Side-chain substitutions in a minibinder against ArsD

The target is the arsenical resistance operon trans-acting repressor ArsD, from the Terrabacteria group: MKKMIIYEPAMCCSTGLCGVGVDPELLRISTVLASLKKNGIEVERYNLTNAPHEFIKNVEVNQLISKGVDVLPVIVLDGKVVITKRYPTNDEFISMLNVPRSYLGEKPQPAAKDKVTPKNSGGYGCSGGKCC

The starting design is a minibinder of 63 residues: SEFERMKRLFSNHNIGRLMIEQARKDMDKMSPRRFRRVVRRFMRVLRRFYRENGIPPGPGANQ

This is the structural model for those sequences.
């Protein structure tokens, strides 16, 4: 089974940068990772705020971050860097992890009009959604 | 300012430089009061990281 690790910049919430509402891309990533976990696929997330040590443990990642913060996020699959400067697309999650699309959950719901109303579930990286 | 102190103390390691760069990018996206809180949070992380890894802060160690 493949292991994916996502190295992220310094942030206060897994769904948004400090002091800046919800970032739709980070919300997508948190939602996808929660769905993958429900299907038995765990993807690790490390950011500079919660796990700075992990960035120096991985030699390839440590070398990349010397180039600056714009190299992040860095995605490592089975110990090999596969993406820099952006998060995987949903299709990339499918192909890299060799999982069916159903493991990612539903496509974004069309025109629900509510912003993603959190059910206070673990879709965010913060308890209760109060990160900042 | 706290941000100037952060830059002076923590620019001697890649992790410090990355968090400084991230804070600079975030500065324009929030109020000065909120930014000051973010910097304090980042500095708390960096002080712990430096201590745990035995890294002395800043080039002005005589400060």
């Amino acid at each position: 089974m493949k292991k994916m690790i996502i190295y992220e910049p310094a942030m206060c919430c897994s769904t948004g940068l400090c002091g800046v509402g919800v970032d739709p891309e980070l919300l997508r990533i948190s939602t996808v990772l929660a769905s993958l976990k429900k299907n038995g696929i765990e993807v690790e997330r490390y950011n500079l705020t919660n796990a700075p040590h992990e960035f120096i443990k991985n030699v390839e990642v440590n070398q990349l971050i010397s180039k600056g913060v714009d190299v992040l996020p860095v995605i490592v699959l089975d110990g090999k860097v596969v993406i820099t400067k952006r998060y995987p697309t949903n299709d990339e999650f499918i192909s890299m992890l060799n999982v069916p699309r159903s493991y990612l959950g539903e496509k974004p719901q069309p025109a629900a009009k509510d912003k993603v109303t959190p059910k206070n579930s673990g879709g965010y990286g913060c308890s209760g959604g109060k990160c900042c | 300012s706290e941000f100037e102190r952060m830059k002076r103390l923590f620019s001697n390691h890649n992790i410090g430089r990355l968090m400084i760069e991230q804070a600079r990018k975030d500065m324009d996206k929030m109020s000065p009061r909120r930014f000051r809180r973010v910097v304090r949070r980042f500095m708390r992380v960096l002080r712990r990281f430096y201590r745990e890894n035995g890294i002395p802060p800043g080039p002005g160690a005589n400060q």

The site on ArsD combines helices and loops. In the binder's second helix, Ile15, Leu18, Met19 and Gln22 cover a largely nonpolar surface that includes target Ala10, Leu48, Ile56, Ile65 and Val69, while binder Lys25 forms a salt bridge with target Asp70. The binder's third helix runs from target Cys12 and Cys18 past Thr49 to Pro52 and His53. All structures and binding effects here are computed, and none of these binders has been made or tested. Each candidate is built on the running best, initially the starting design, and compared with it.

The first candidate carries Asn14Val, in the second helix, and is predicted to bind better. The asparagine rests against target Ser66, whereas the valine meets target Ile65. A small, branched hydrocarbon is probably a better partner for that isoleucine than a polar amide, which gives up favorable interactions with water when buried. Val14 is carried forward.

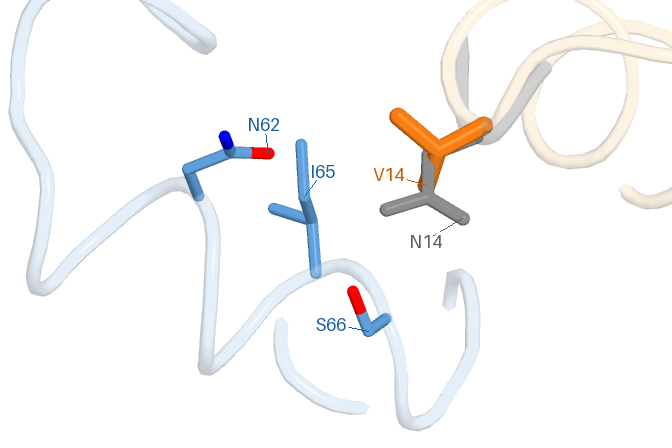
Asn14Val is shown with the old side chain in gray, the new one in orange, and target Asn62, Ile65 and Ser66 in blue. Only one of the repeated predictions is pictured each time, with dashes for its possible hydrogen bonds; some don't hold up in repeat predictions, and the text doesn't count them.

Leu18Tyr, one turn along the helix, is predicted to bind far worse. The leucine nestles among target Leu48, Ile65, Gly68 and Val69, but with tyrosine the binder can no longer be placed reliably. A likely reason is that this nonpolar hollow has too little room for a rigid ring. Leu18 stays.

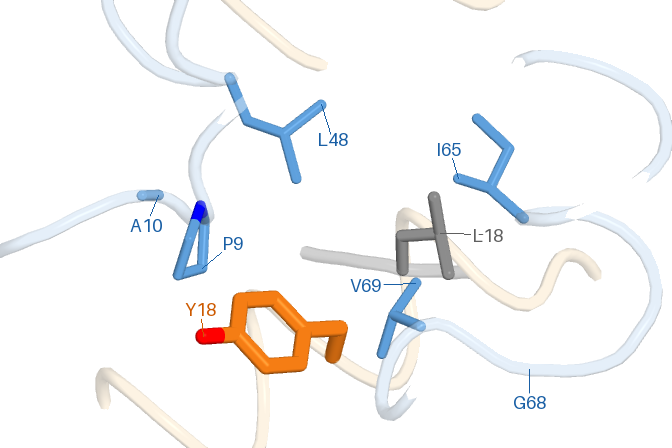
Leu18Tyr is shown among target Ala10, Leu48, Ile65, Gly68 and Val69.

With Arg34Leu, Arg41Ile, Val45Leu and Phe49Gln together in the third helix, the modelled interface deteriorates sharply. In the running best, Arg34 touches target Gly19, Arg41 lies against target Cys12 and Thr49, Val45 also meets Thr49, and Phe49 covers target Pro52, His53 and Ile56. The candidate has no dependable binding arrangement. Trading a broad aromatic face for an amide could be costly, but the effects cannot be separated, and the whole set is dropped.

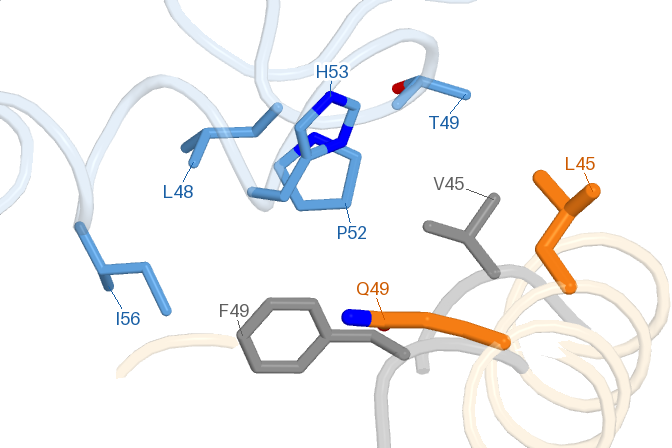
Phe49Gln and Val45Leu are overlaid on the earlier design's pose, beside target Thr49, Pro52, His53 and Ile56.

Arg34Leu alone leaves predicted binding about the same. The leucine only grazes target Gly19, where the arginine rested, and binder Lys29 loses its contact with target Val20. The arginine therefore seems to contribute little, and its replacement alone does not account for the previous result. The running best keeps Arg34.

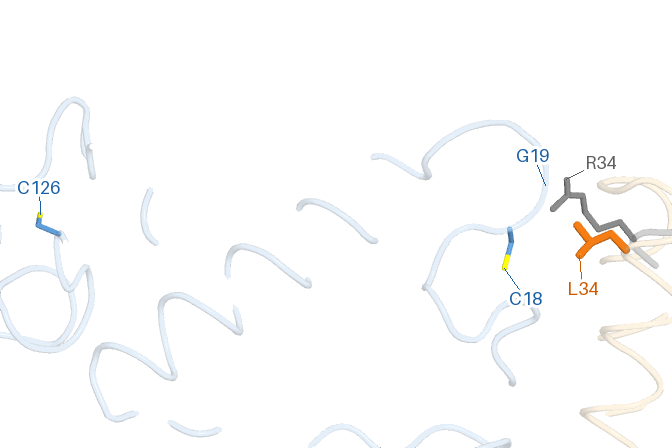
Arg34Leu is shown near target Cys18 and Gly19.

Phe42Leu, in the third helix, makes the modelled interface deteriorate. The phenylalanine sits against target Ala10, while the leucine makes only a glancing contact with target Thr49. Elsewhere, binder Lys25 gains contact with target Val69, but binder Ile15 and Lys29 part from target Leu48 and Val20, respectively. Hydrophobicity alone seems insufficient here, perhaps because leucine lacks the reach and flat face of the ring. Phe42 is retained.

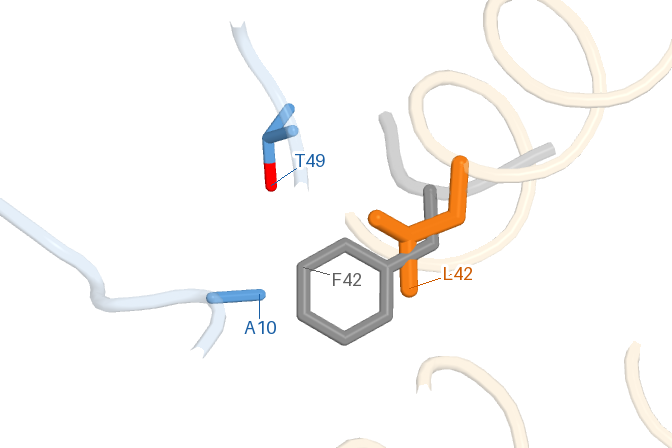
Phe42Leu is shown with target Ala10 and Thr49.

The next candidate combines Ile15Phe, Glu21Leu, Phe42Glu and Phe49Tyr, and is predicted to bind much worse. Before the change, Ile15 contacts target Leu48 and Ile56, Glu21 lies along target Gly68 and Val69 and hydrogen bonds to the Val69 backbone, and the two phenylalanines cover target Ala10 and the patch around His53. Afterwards, no trustworthy complex emerges. Crowding at position 15, a lost hydrogen bond and a charge beside nonpolar Ala10 are all plausible causes, though none is isolated. Nothing is carried forward.

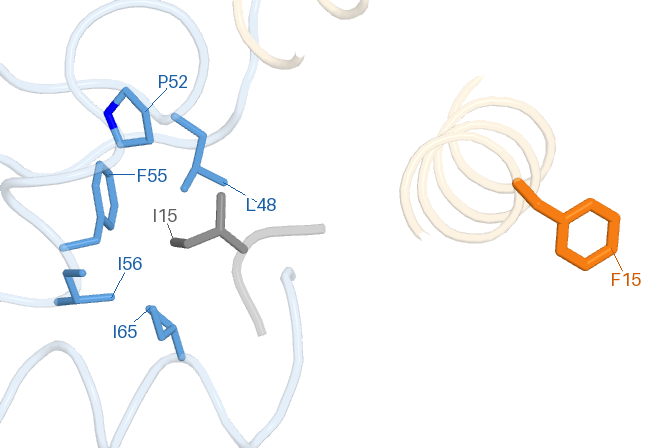
Ile15Phe is superimposed on the earlier design's pose, with target Leu48, Pro52, Phe55, Ile56 and Ile65.

Phe42Gln is predicted to bind worse. The glutamine scarcely reaches target Ala10, the ring's partner. Binder Asp26 picks up a contact with target Leu17 and binder Arg34 a hydrogen bond to the backbone of target Gly19, while binder Lys29 leaves target Val20. Those gains evidently do not compensate, which suggests that a flexible amide is a poor stand-in for the ring. The running best is unchanged.

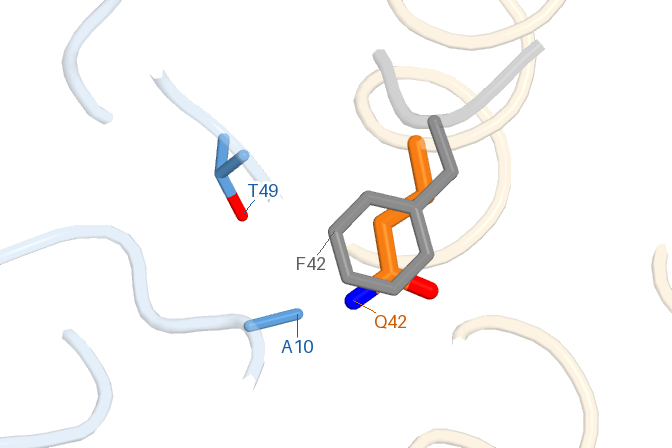
Phe42Gln is shown beside target Ala10 and Thr49.

When Ile15Met, Leu18Val, Glu21Leu and Lys25Glu enter the second helix together, the modelled interface deteriorates severely. The binder's position becomes uncertain, so only the old contacts offer clues. Ile15 and Leu18 share target Leu48, and a shorter valine may underfill the hollow beside it. Leucine cannot reproduce the hydrogen bond from the Glu21 side chain to target Val69, and Lys25Glu puts a negative charge where a positive one paired with target Asp70. Any of these could contribute, and all are set aside.

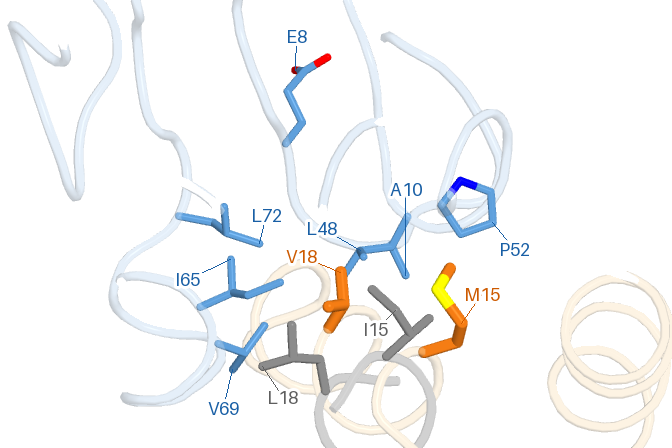
Leu18Val and Ile15Met are laid onto the earlier design's pose, near target Ala10, Leu48, Pro52, Ile65 and Val69.

Val45Ile, in the third helix, has no appreciable effect on predicted binding. Both side chains lean on target Thr49. The position apparently has space for an extra carbon but gains little from it, so the running best keeps valine at this step.

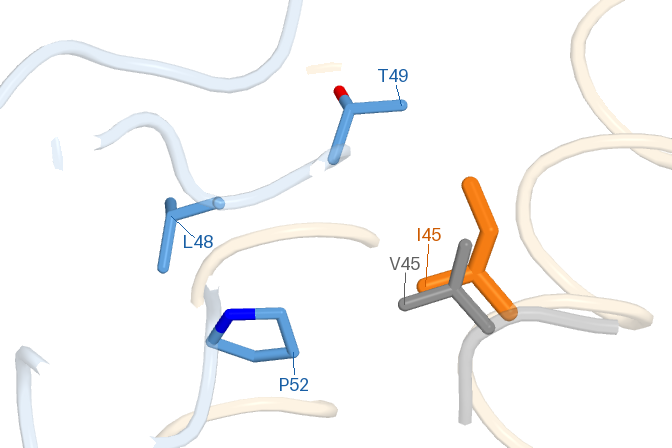
Val45Ile is shown with target Leu48, Thr49 and Pro52.

A candidate bearing Ile15Leu, Lys25Val, Arg41Gln and Val45Phe is predicted to bind far worse. The original residues supply packing against target Leu48 and Ile56, the salt bridge to target Asp70, and contacts with target Cys12 and Thr49. Their replacements yield no reliable docking geometry. Valine cannot form the salt bridge, and phenylalanine may be too large beside Thr49, but the loss cannot be assigned to one substitution. None is kept.

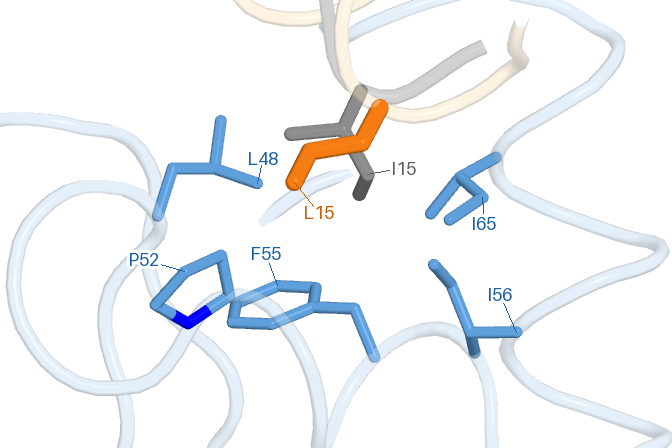
Ile15Leu is shown among target Leu48, Pro52, Phe55, Ile56 and Ile65.

With Phe42Tyr, the modelled interface holds roughly steady. Tyrosine preserves the contact with target Ala10. Binder Lys25 gains a contact with target Val69 as binder Gln22 loses its own, and binder Ile15 slips away from target Leu48. Set beside leucine and glutamine, this result suggests that the aromatic ring is what matters at position 42, with the hydroxyl merely tolerated. Phenylalanine remains in the running best.

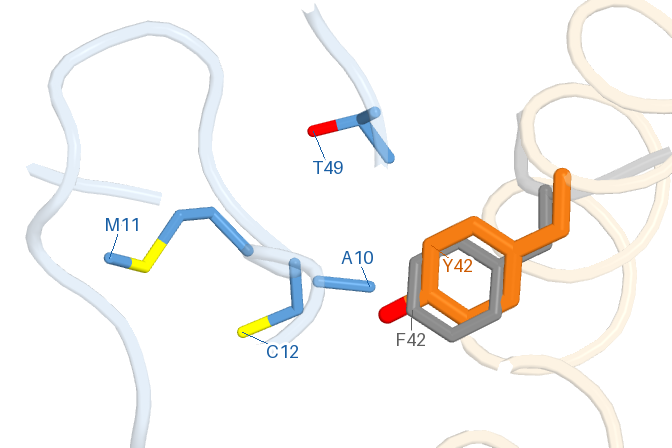
Phe42Tyr is shown with target Ala10, Met11, Cys12 and Thr49.

Gln22Arg, in the second helix, is predicted to bind much worse. The glutamine lies against target Val69, and with arginine there is no convincing placement of the binder. A longer, charged side chain may be hard to accommodate against this nonpolar surface. Gln22 stays.

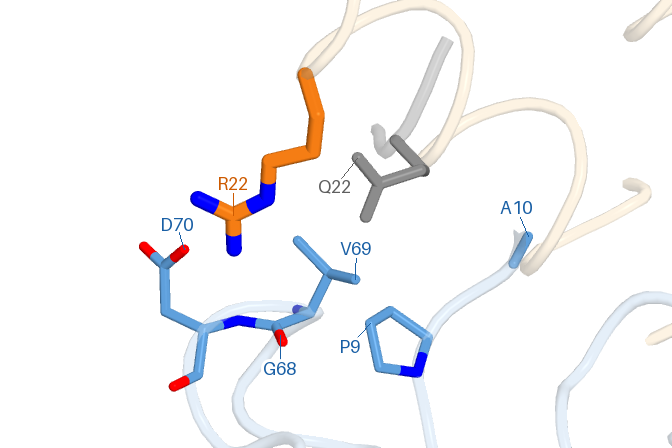
Gln22Arg is overlaid on the earlier design's pose, beside target Pro9, Ala10, Gly68, Val69 and Asp70.

Val14Ala causes the modelled interface to deteriorate. Valine reaches target Ile65, whereas alanine has no lasting contact with ArsD, and binder Lys29 also loses touch with target Val20. Together with the asparagine result, this implies that position 14 benefits from a side chain both nonpolar and large enough to reach Ile65. Val14 is retained.

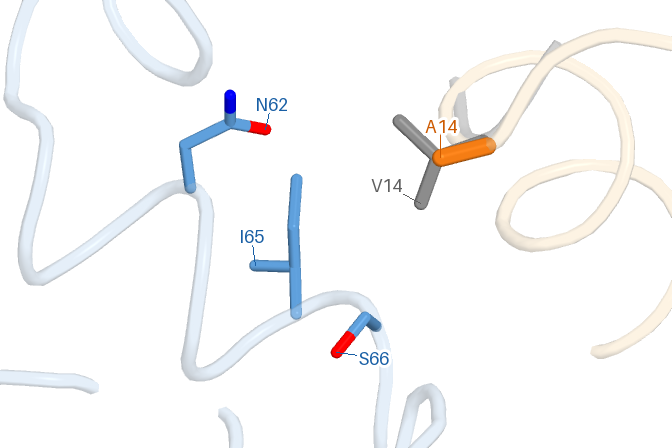
Val14Ala is shown near target Asn62, Ile65 and Ser66.

The combination of Asn12Ser, Met27Arg, Arg41Met and Val45Ile is predicted to bind better. Binder positions 12, in a loop, and 27, in the second helix, have no persistent target contact before or after. Met41 keeps the arginine's contact with target Cys12 but not with target Thr49, which Ile45 touches just as valine did. Binder Ile15 and Lys29 lose their contacts with target Leu48 and Val20. An uncharged methionine may suit the cysteine better than arginine does, but the contacts do not clearly explain the gain. Val45Ile was neutral alone and the others are not tried singly, so the credit belongs to the set. This candidate becomes the running best.

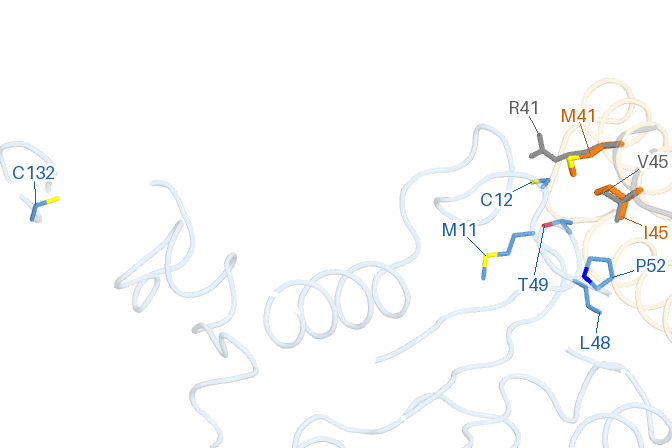
Arg41Met and Val45Ile are shown with target Met11, Cys12, Leu48, Thr49 and Pro52.

Pro56Glu, in the loop after the third helix, leaves predicted binding essentially unchanged. Neither residue holds a contact with ArsD, which probably explains why added charge and backbone freedom make so little difference. The substitution is not adopted.

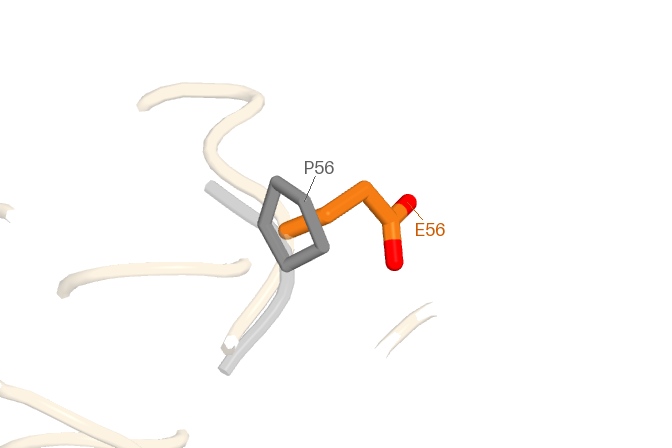
Pro56Glu is shown with no target residue near enough to be drawn.

With Lys29Trp, in the loop between the second and third helices, the modelled interface deteriorates greatly. The lysine only brushes target Val20, yet the tryptophan candidate cannot be positioned with confidence. So slight a contact does not explain so large an effect, although the bulky indole might disturb the binder's turn or crowd the target loop. Lys29 stays.

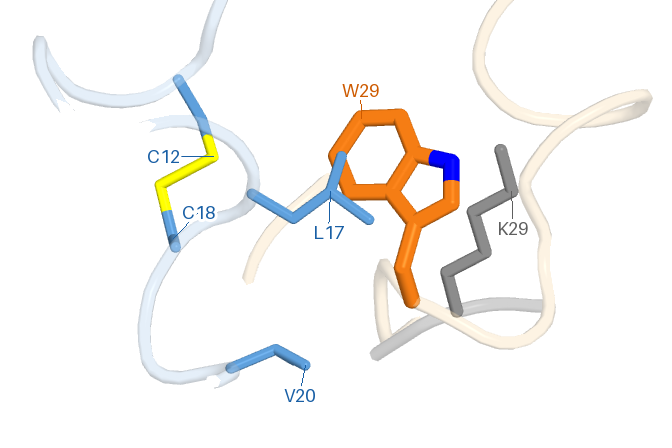
Lys29Trp is superimposed on the earlier design's pose, near target Cys12, Leu17, Cys18 and Val20.

Gln22Tyr is predicted to bind far worse. Where glutamine touches target Val69, tyrosine spreads across target Pro9, Ala10, Leu48, Val69 and Leu72 and hydrogen bonds to the Val69 backbone. Meanwhile, binder Glu21 loses its own bond to that backbone and its packing against target Gly68, though it also escapes the like charge of target Asp70. The ring may win its contacts by displacing its neighbor, and, as with arginine, extra bulk seems unwelcome here. Gln22 is kept.

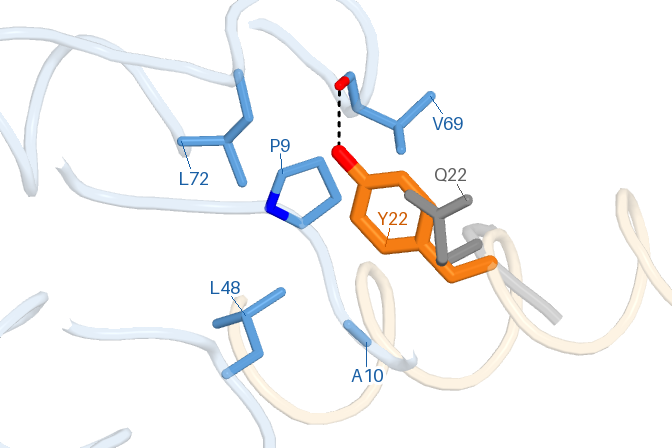
Gln22Tyr is shown among target Pro9, Ala10, Leu48, Val69 and Leu72.

Leu18Phe makes the modelled interface deteriorate sharply. Phenylalanine retains the leucine's partners and adds target Leu72, and binder Lys25 gains contact with target Val69. However, binder Glu21 again loses its hydrogen bond to target Val69, its contact with Gly68 and its proximity to Asp70. Since tyrosine also fares badly at position 18, a ring probably wedges this stretch of helix out of its preferred fit. Touching more of the target need not mean fitting it better, and Leu18 remains.

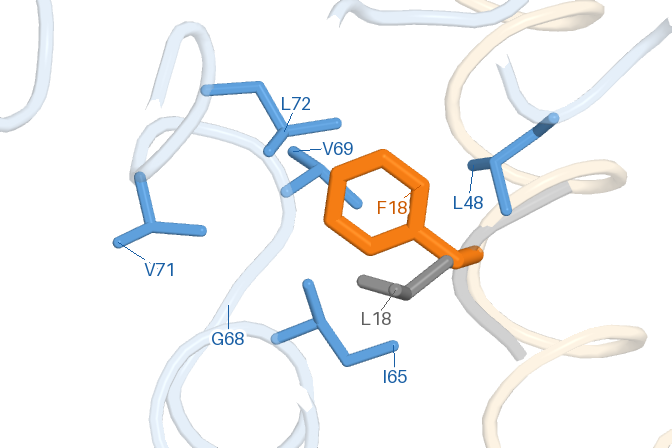
Leu18Phe is shown with target Leu48, Ile65, Gly68, Val69 and Leu72.

The best design overall carries Asn12Ser, Asn14Val, Met27Arg, Arg41Met and Val45Ile, and is predicted to bind better than the starting design. Its sequence is: SEFERMKRLFSSHVIGRLMIEQARKDRDKMSPRRFRRVVRMFMRILRRFYRENGIPPGPGANQ

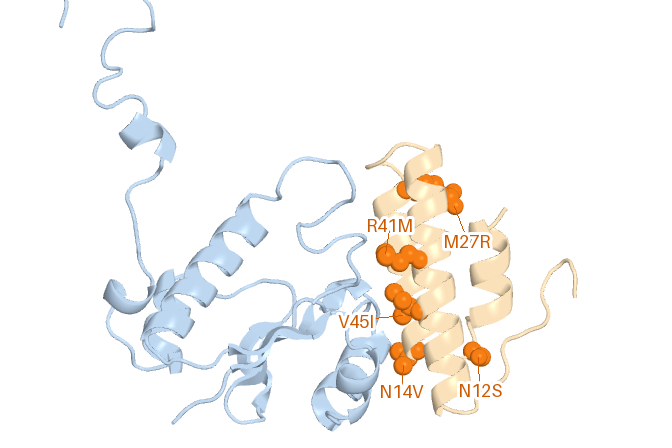
The final complex is shown with the target in pale blue, the binder in pale orange, and the side chains that differ from the start as orange spheres.

Against ArsD, the predictions favor a second helix with compact aliphatic side chains: Val14 against target Ile65, Ile15 against target Ile56, and Leu18 among target Leu48, Ile65, Gly68 and Val69. Beside them, they favor Gln22 against target Val69. The best design also preserves the hydrogen bond from Glu21 to the target Val69 backbone and the salt bridge from Lys25 to target Asp70, although binder positions 15, 21 and 25 are changed only in groups and their individual worth is uncertain.

On the third helix, the predictions favor an aromatic ring at position 42, either phenylalanine or tyrosine, over target Ala10. They accept valine or isoleucine at position 45 against target Thr49 and, as part of a set, methionine at position 41 against target Cys12. Binder Phe49 covers target Pro52, His53 and Ile56, and binder Glu52 and Asn53 hydrogen bond to that histidine, though none of these is varied alone. Binder positions 34 and 56 tolerate the substitutions tried without benefit. The changes to avoid, by these predictions, are rings at position 18, arginine or tyrosine at 22, tryptophan at 29, shrinking Val14 to alanine, and removing the ring at 42.